Side-chain replacements in a nanobody against Thermoplasma acidophilum Ta1429

The site on the UPF0159 protein Ta1429 from Thermoplasma acidophilum posed a mixed chemical problem. A strand offering backbone hydrogen bonds lay beside a helical surface rich in charged and polar side chains, so a binder had to replace the water around both with suitable partners. All structures and outcomes described here were predicted by computer, and none was measured.

Target sequence: EKVRLIKYSNEREEMQKVLALLMYPFAEDASGIISRIKAMELSEASAILERIRDLRKNRRMKVGRPFEAVNYVFEVTTNYGAFRDLQRHRFLSIVRKPLTVSYGFDVPPIIAKMPDLSEEYAEAMKDAERVYRIIKERYGAWIAQYAVPFAYRYPVVFTTNLAEATYFIELRSTPQAHFDLRDIAIRMYNEIKSVHPSLAGIIKFV

Starting nanobody sequence: QVQLVESGGALVQPGGSLRLSCAASGFTFSSYTMRWYRQAPGKEREWVAGITGDSGSGSYEDSVEGRFTISRDDARNTVYLQMNSLKPEDTAVYYCTKEYYKGNEWYTSFYWGQGTQVTVSS

Folding the sequences together gives this model.
């Protein structure tokens, strides 16, 4: 899988936490807010989130700090070029494996449209794979990494929160975004929606 | 031993309907979010629909919303995917998955079974 949502928390609990943080500035005390939120119907909580969604008129209007309380762990398997662009976004922690030839490689769309060039590209990647294996056997995997072309994929695990995920998804899901990151952004959105259908509603500009 | 067994895949005409089933065993079904994924030939596996354990809320990928309905029968440990207005692009192997719960957190499954083949031919 290109994008895997590894870890998340129960949606109702996350919604309650976000709502408590959203309502706190307007309340006399925190205990009253907690009691009201615990008594709240799911439909009422979802309606409040829908109104917050509606107030965002464009993708430059951020979702706000309360949504930083919702955390996710993702694993993304993508080529190294796309990974370098992912690194520019504020993810809380990143764990990666050494570069290797084990996860296959990506063919750029412009090359994929040209059968003869696509064949030459694949042969070049196979040659690089052969060189990698020779170097790995003689000098080890750490040194062999230098033989891995940027088109090869590898998995990266990172944490993020819903506020940061919303920013990333809304920025990179546009048609103008690089195709690798657009695909990752759309897949991240779908994974969040699959487990947090109400909270995913805040991600408006997909 | 956790088992998820998909069934109900068939060859259907465009515009037709199918109901897929996912029978589960080896865990307490009612608390788990259950999800359907599909994989068309030469494509990446993609999410289709999910249903939460605690609220029973269904969610859908944009291209199937309005046509597909996910439901669960906790007494029978079964998740259903009702697929209406089927299109050739819905042709794929369909898989169900469950999350698992550990250390007060939810995790998605890394396990994929054999799935059930849906073919929509014009």

Residues were numbered sequentially along each chain, not by an antibody convention. In the starting model, the binder's CDR3 loop ran along target residues 4 to 10, while its framework and other loops met the helical region from Arg187 to Pro197. Each step made one or more replacements in the running best.

In step 1, predicted binding by the Gly50Trp variant trailed that of the starting design by a wide margin. This CDR2 glycine had only grazed target Ser194, and with tryptophan the binder could not be placed reliably. There was probably no room for an indole ring so near the helix.

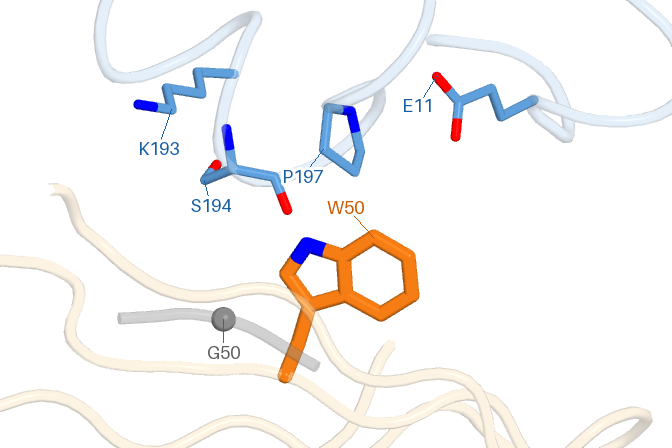
Gly50Trp is shown with target Glu11, Lys193, Ser194 and Pro197, with the old residue in gray, the new in orange and the target's residues in blue. Only one of the repeated predictions is pictured each time, with dashes for its possible hydrogen bonds; the text goes by what most predictions agree on, which may be fewer bonds.

In step 2, Glu105Tyr left the nanobody a much weaker predicted binder. The CDR3 glutamate had rested against target Lys7 and hydrogen-bonded to Ser9, whereas tyrosine kept only the Lys7 contact. Among other shifts, the salt bridge from binder Arg45 to target Glu1 was lost, and one formed from binder Glu65 to target Lys193. A carboxylate plausibly suited a lysine and a serine better than a neutral ring did.

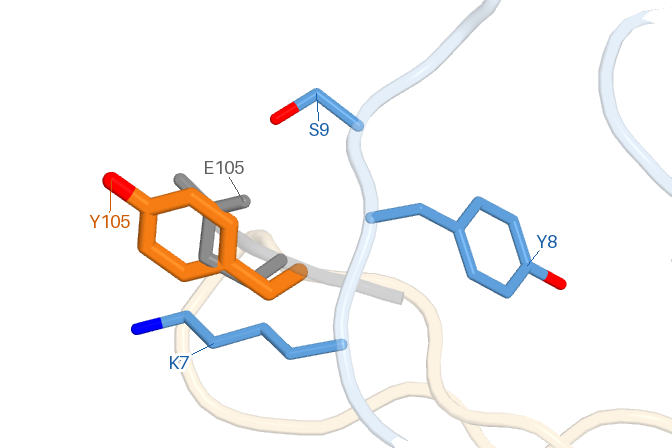
Glu105Tyr is shown with target Lys7, Tyr8 and Ser9.

In step 3, Gly58Thr produced tighter predicted binding than the running best and was carried forward. The CDR2 glycine had made no steady contact, and threonine only brushed target Pro197. Elsewhere, binder Glu44 gained contact with target Lys2, and binder Asp54 lost its hydrogen bond to target Asn10. These contacts did not explain the gain, although replacing a flexible glycine may have steadied the backbone.

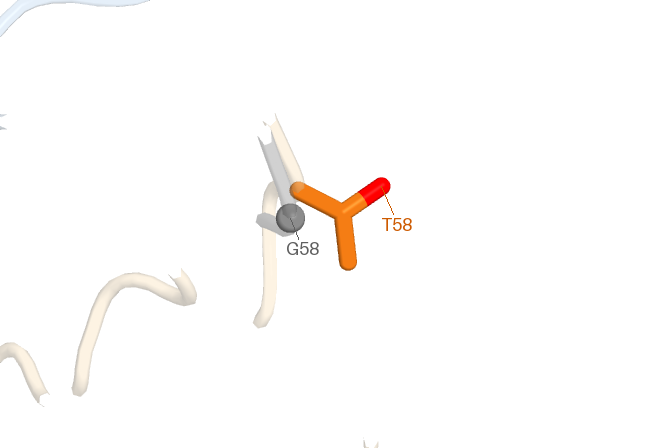
Gly58Thr is shown, with no target residue near enough to draw.

In step 4, modelled binding by the Ser59Thr variant fell far behind that of the running best. The CDR2 serine had hydrogen-bonded to the backbone of target Lys193, and the variant had no dependable binding position. Since threonine retains a hydroxyl, its extra methyl group was the likely obstacle.

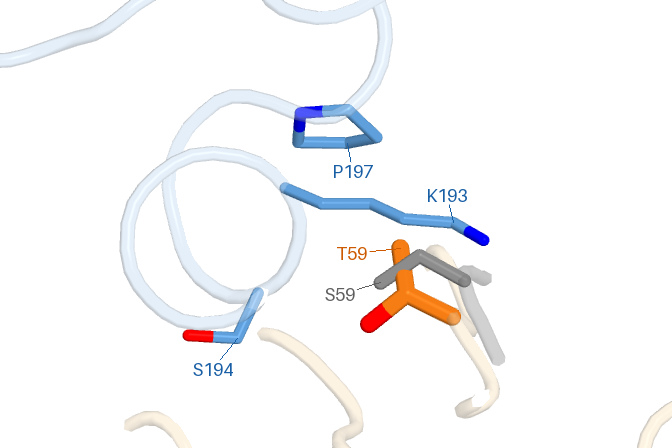
Ser59Thr is shown with target Lys193, Ser194 and Pro197.

In step 5, Arg35Thr made the nanobody a far weaker binder in the prediction. The CDR1 arginine had formed a salt bridge with target Glu191 and had both touched and hydrogen-bonded to Ser194. With threonine, the arrangement of the complex became uncertain. A short, neutral side chain presumably supplied neither the reach nor the charge required.

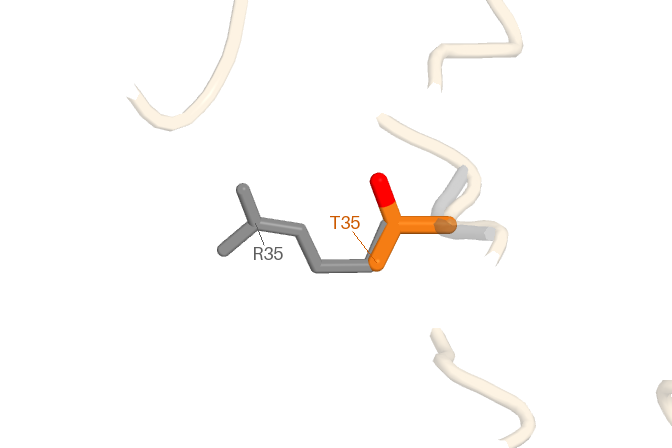
Arg35Thr is shown with the earlier binder laid onto the new pose and no target residue within drawing range.

In step 6, Ser57Val produced computed binding about equivalent to that of the running best and was not kept. Valine settled against target Leu42 and Pro197, which the CDR2 serine had only skimmed. Binder Ser55 also reached target Leu42, and binder Glu46 formed a salt bridge with target Arg187, while binder Glu44 lost target Lys2. The added contacts brought no clear benefit.

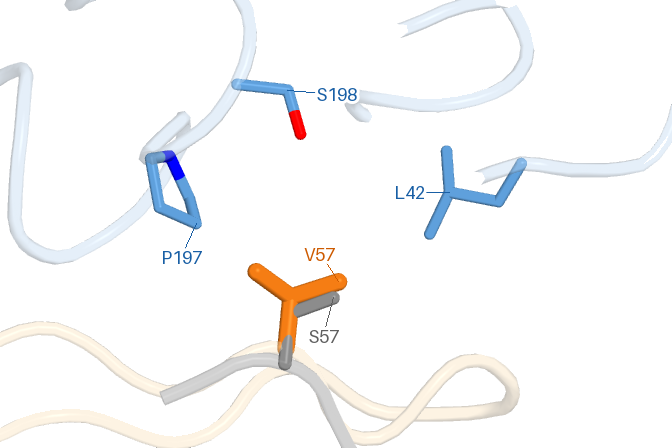
Ser57Val is shown with target Leu42, Pro197 and Ser198.

In step 7, predicted binding by the Tyr107His variant lagged far behind that of the running best. The CDR3 tyrosine had lain against target Ile6 and Lys7, and no trustworthy complex emerged with histidine. The smaller, more polar ring may have covered the nonpolar parts of those residues poorly.

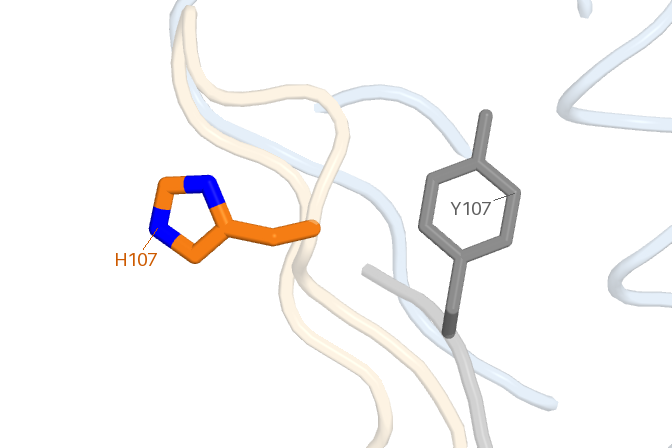
Tyr107His is shown with the earlier binder superimposed on the new pose and no target residue close enough to include.

In step 8, Ser57Leu left the nanobody a stronger predicted binder, and it joined Gly58Thr in the running best. Leucine turned the serine's glancing contacts with target Leu42 and Pro197 into real packing, with no changes elsewhere. Valine had reached the same partners without a gain, which suggested that the longer leucine filled this hydrophobic patch better.

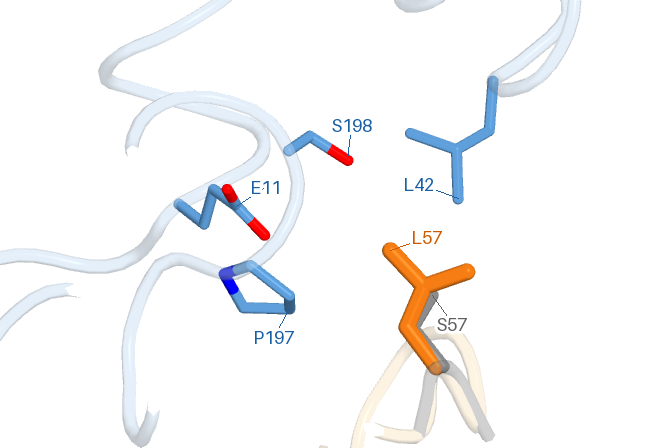
Ser57Leu is shown with target Glu11, Leu42, Pro197 and Ser198.

In step 9, Glu99Ser/Phe110Asp produced much looser modelled binding than the running best. In CDR3, Glu99 had touched and hydrogen-bonded to target Tyr8, and Phe110 had leaned on target Arg4 and Ile6. The variant could not be positioned with confidence. Losing the Tyr8 bond or exchanging a ring for a charge near target Glu191 could each have been costly, but the effects were not separated.

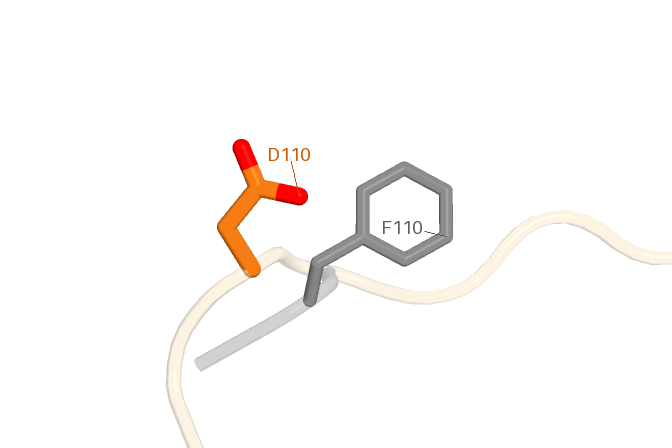
Phe110Asp is shown with the earlier binder laid onto the new pose and no target residue near enough to draw.

In step 10, computed binding by the Ser59Leu variant trailed that of the running best substantially. Leucine removed the hydroxyl that had bonded to the backbone of target Lys193, and no reliable placement was obtained. Together with the threonine result, this implied a tight space suited to a small polar residue.

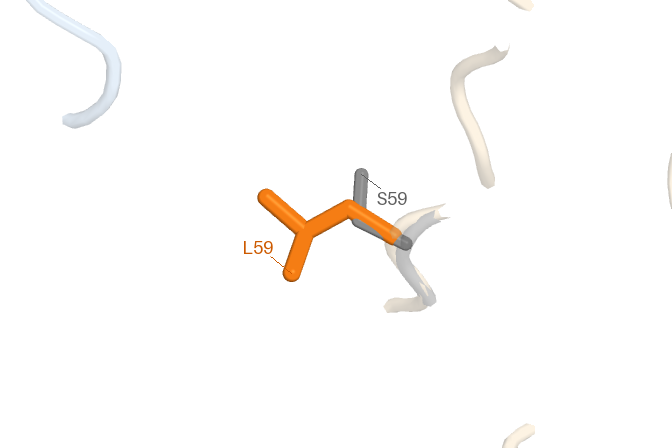
Ser59Leu is shown with the earlier binder overlaid on the new pose and no target residue within drawing range.

In step 11, Glu99Asp/Phe110Tyr made the nanobody a stronger predicted binder, and both replacements were carried forward. Asp99 preserved the glutamate's packing and hydrogen bond with target Tyr8. Tyr110 kept target Arg4, gave up Ile6, and added contact with Glu1 and Glu191, along with hydrogen bonds to Glu191 and the Leu5 backbone. Binder Ser59 gained packing against target Lys193. Meanwhile, binder Arg35 lost its hydrogen bond to target Ser194, and binder Glu44 and Tyr107 lost contact with target Lys2 and Ile6, respectively. A hydroxyl linking the target's strand and helix was a plausible source of the gain, but neither replacement was tested alone.

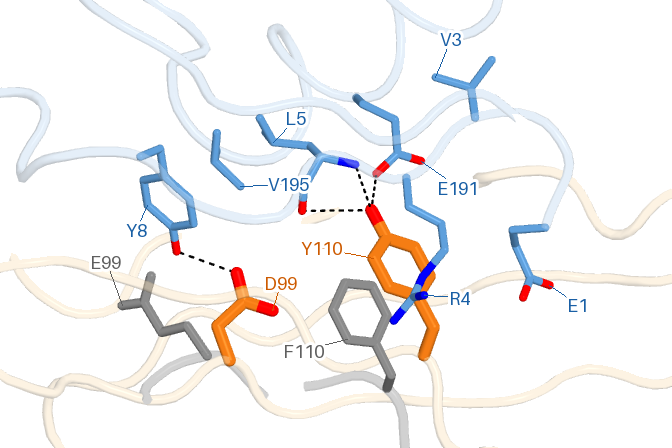
Glu99Asp/Phe110Tyr is shown with target Glu1, Val3, Arg4, Leu5, Tyr8, Glu191 and Val195.

In step 12, Tyr107Thr produced far looser predicted binding than the running best. Threonine lost the tyrosine's contact with target Lys7 and only grazed Arg4. Binder Glu105 lost target Lys7 and Ser9, and binder Trp106 lost its backbone hydrogen bond with target Tyr8. Contacts gained by binder Arg35 and Tyr101 did not compensate, suggesting that the large ring had helped seat CDR3 along the strand.

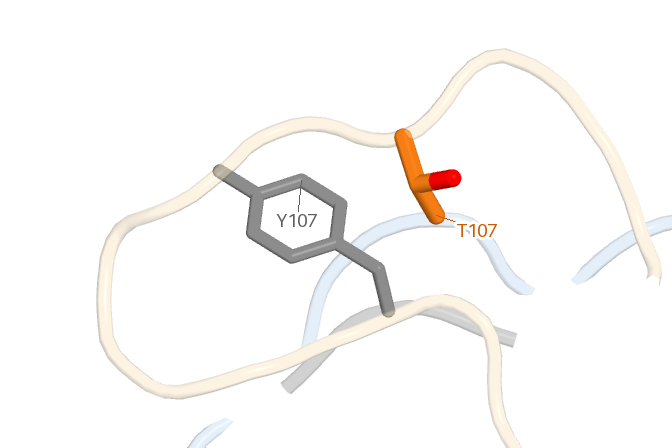
Tyr107Thr is shown with the earlier binder superimposed on the new pose and no target residue close enough to draw.

In step 13, modelled binding by the Tyr110Trp variant resembled that of the running best, so tyrosine stayed. Tryptophan retained the contacts with target Glu1, Arg4 and Glu191 and the bond to the Leu5 backbone, but lost the hydrogen bond to Glu191. Its added packing against Leu5, and that of binder Tyr37 against target Glu191, may have offset the loss.

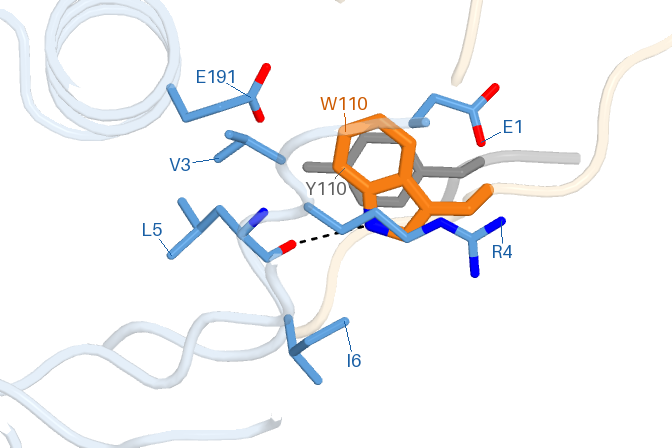
Tyr110Trp is shown with target Glu1, Val3, Arg4, Leu5, Ile6 and Glu191.

In step 14, Tyr107Asp left the nanobody a much weaker predicted binder. Despite its opposite charge, aspartate lost contact with target Lys7, and it only brushed Arg4 and Ile6. Binder Glu105 again lost target Lys7 and Ser9, while binder Tyr101 met target Lys7 and Tyr8. As with histidine and threonine, the missing feature appeared to be the broad tyrosine ring.

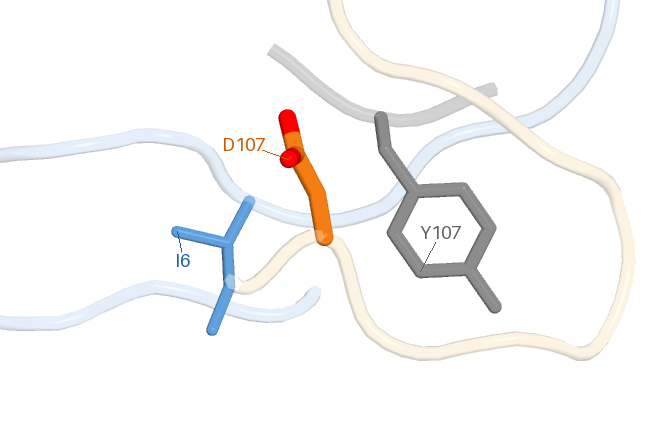
Tyr107Asp is shown with target Ile6, with the earlier binder laid onto the new pose.

The best design overall came from step 11 and carried Ser57Leu/Gly58Thr/Glu99Asp/Phe110Tyr. Its predicted binding far surpassed that of the starting design, and its interface was modelled with confidence.

Final nanobody sequence: QVQLVESGGALVQPGGSLRLSCAASGFTFSSYTMRWYRQAPGKEREWVAGITGDSGLTSYEDSVEGRFTISRDDARNTVYLQMNSLKPEDTAVYYCTKDYYKGNEWYTSYYWGQGTQVTVSS

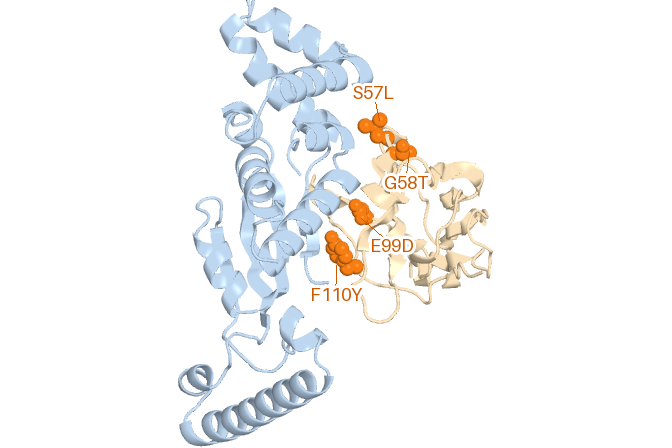
The final complex is shown with the target in pale blue, the binder in pale orange and the side chains that differ from the start as orange spheres.

Along the target strand, the predictions favored a CDR3 paired through the backbones of Trp106 and Thr108, with glutamate at 105, tyrosine at 107 and an acidic residue at 99 facing target Tyr8. At binder position 110 they favored an aromatic hydrogen-bond donor, with tyrosine and tryptophan about equal alongside Asp99. On the helical side, they favored arginine at 35 opposite target Glu191, glycine at 50, serine at 59, threonine at 58, and leucine at 57 against target Leu42 and Pro197. The binder's framework contacts, including Tyr37, Arg45, Trp47 and Asp62, were not varied. The predictions argued against added bulk at 50 or 59, a short neutral residue at 35, tyrosine at 105, smaller residues at 107, and serine at 99 combined with aspartate at 110.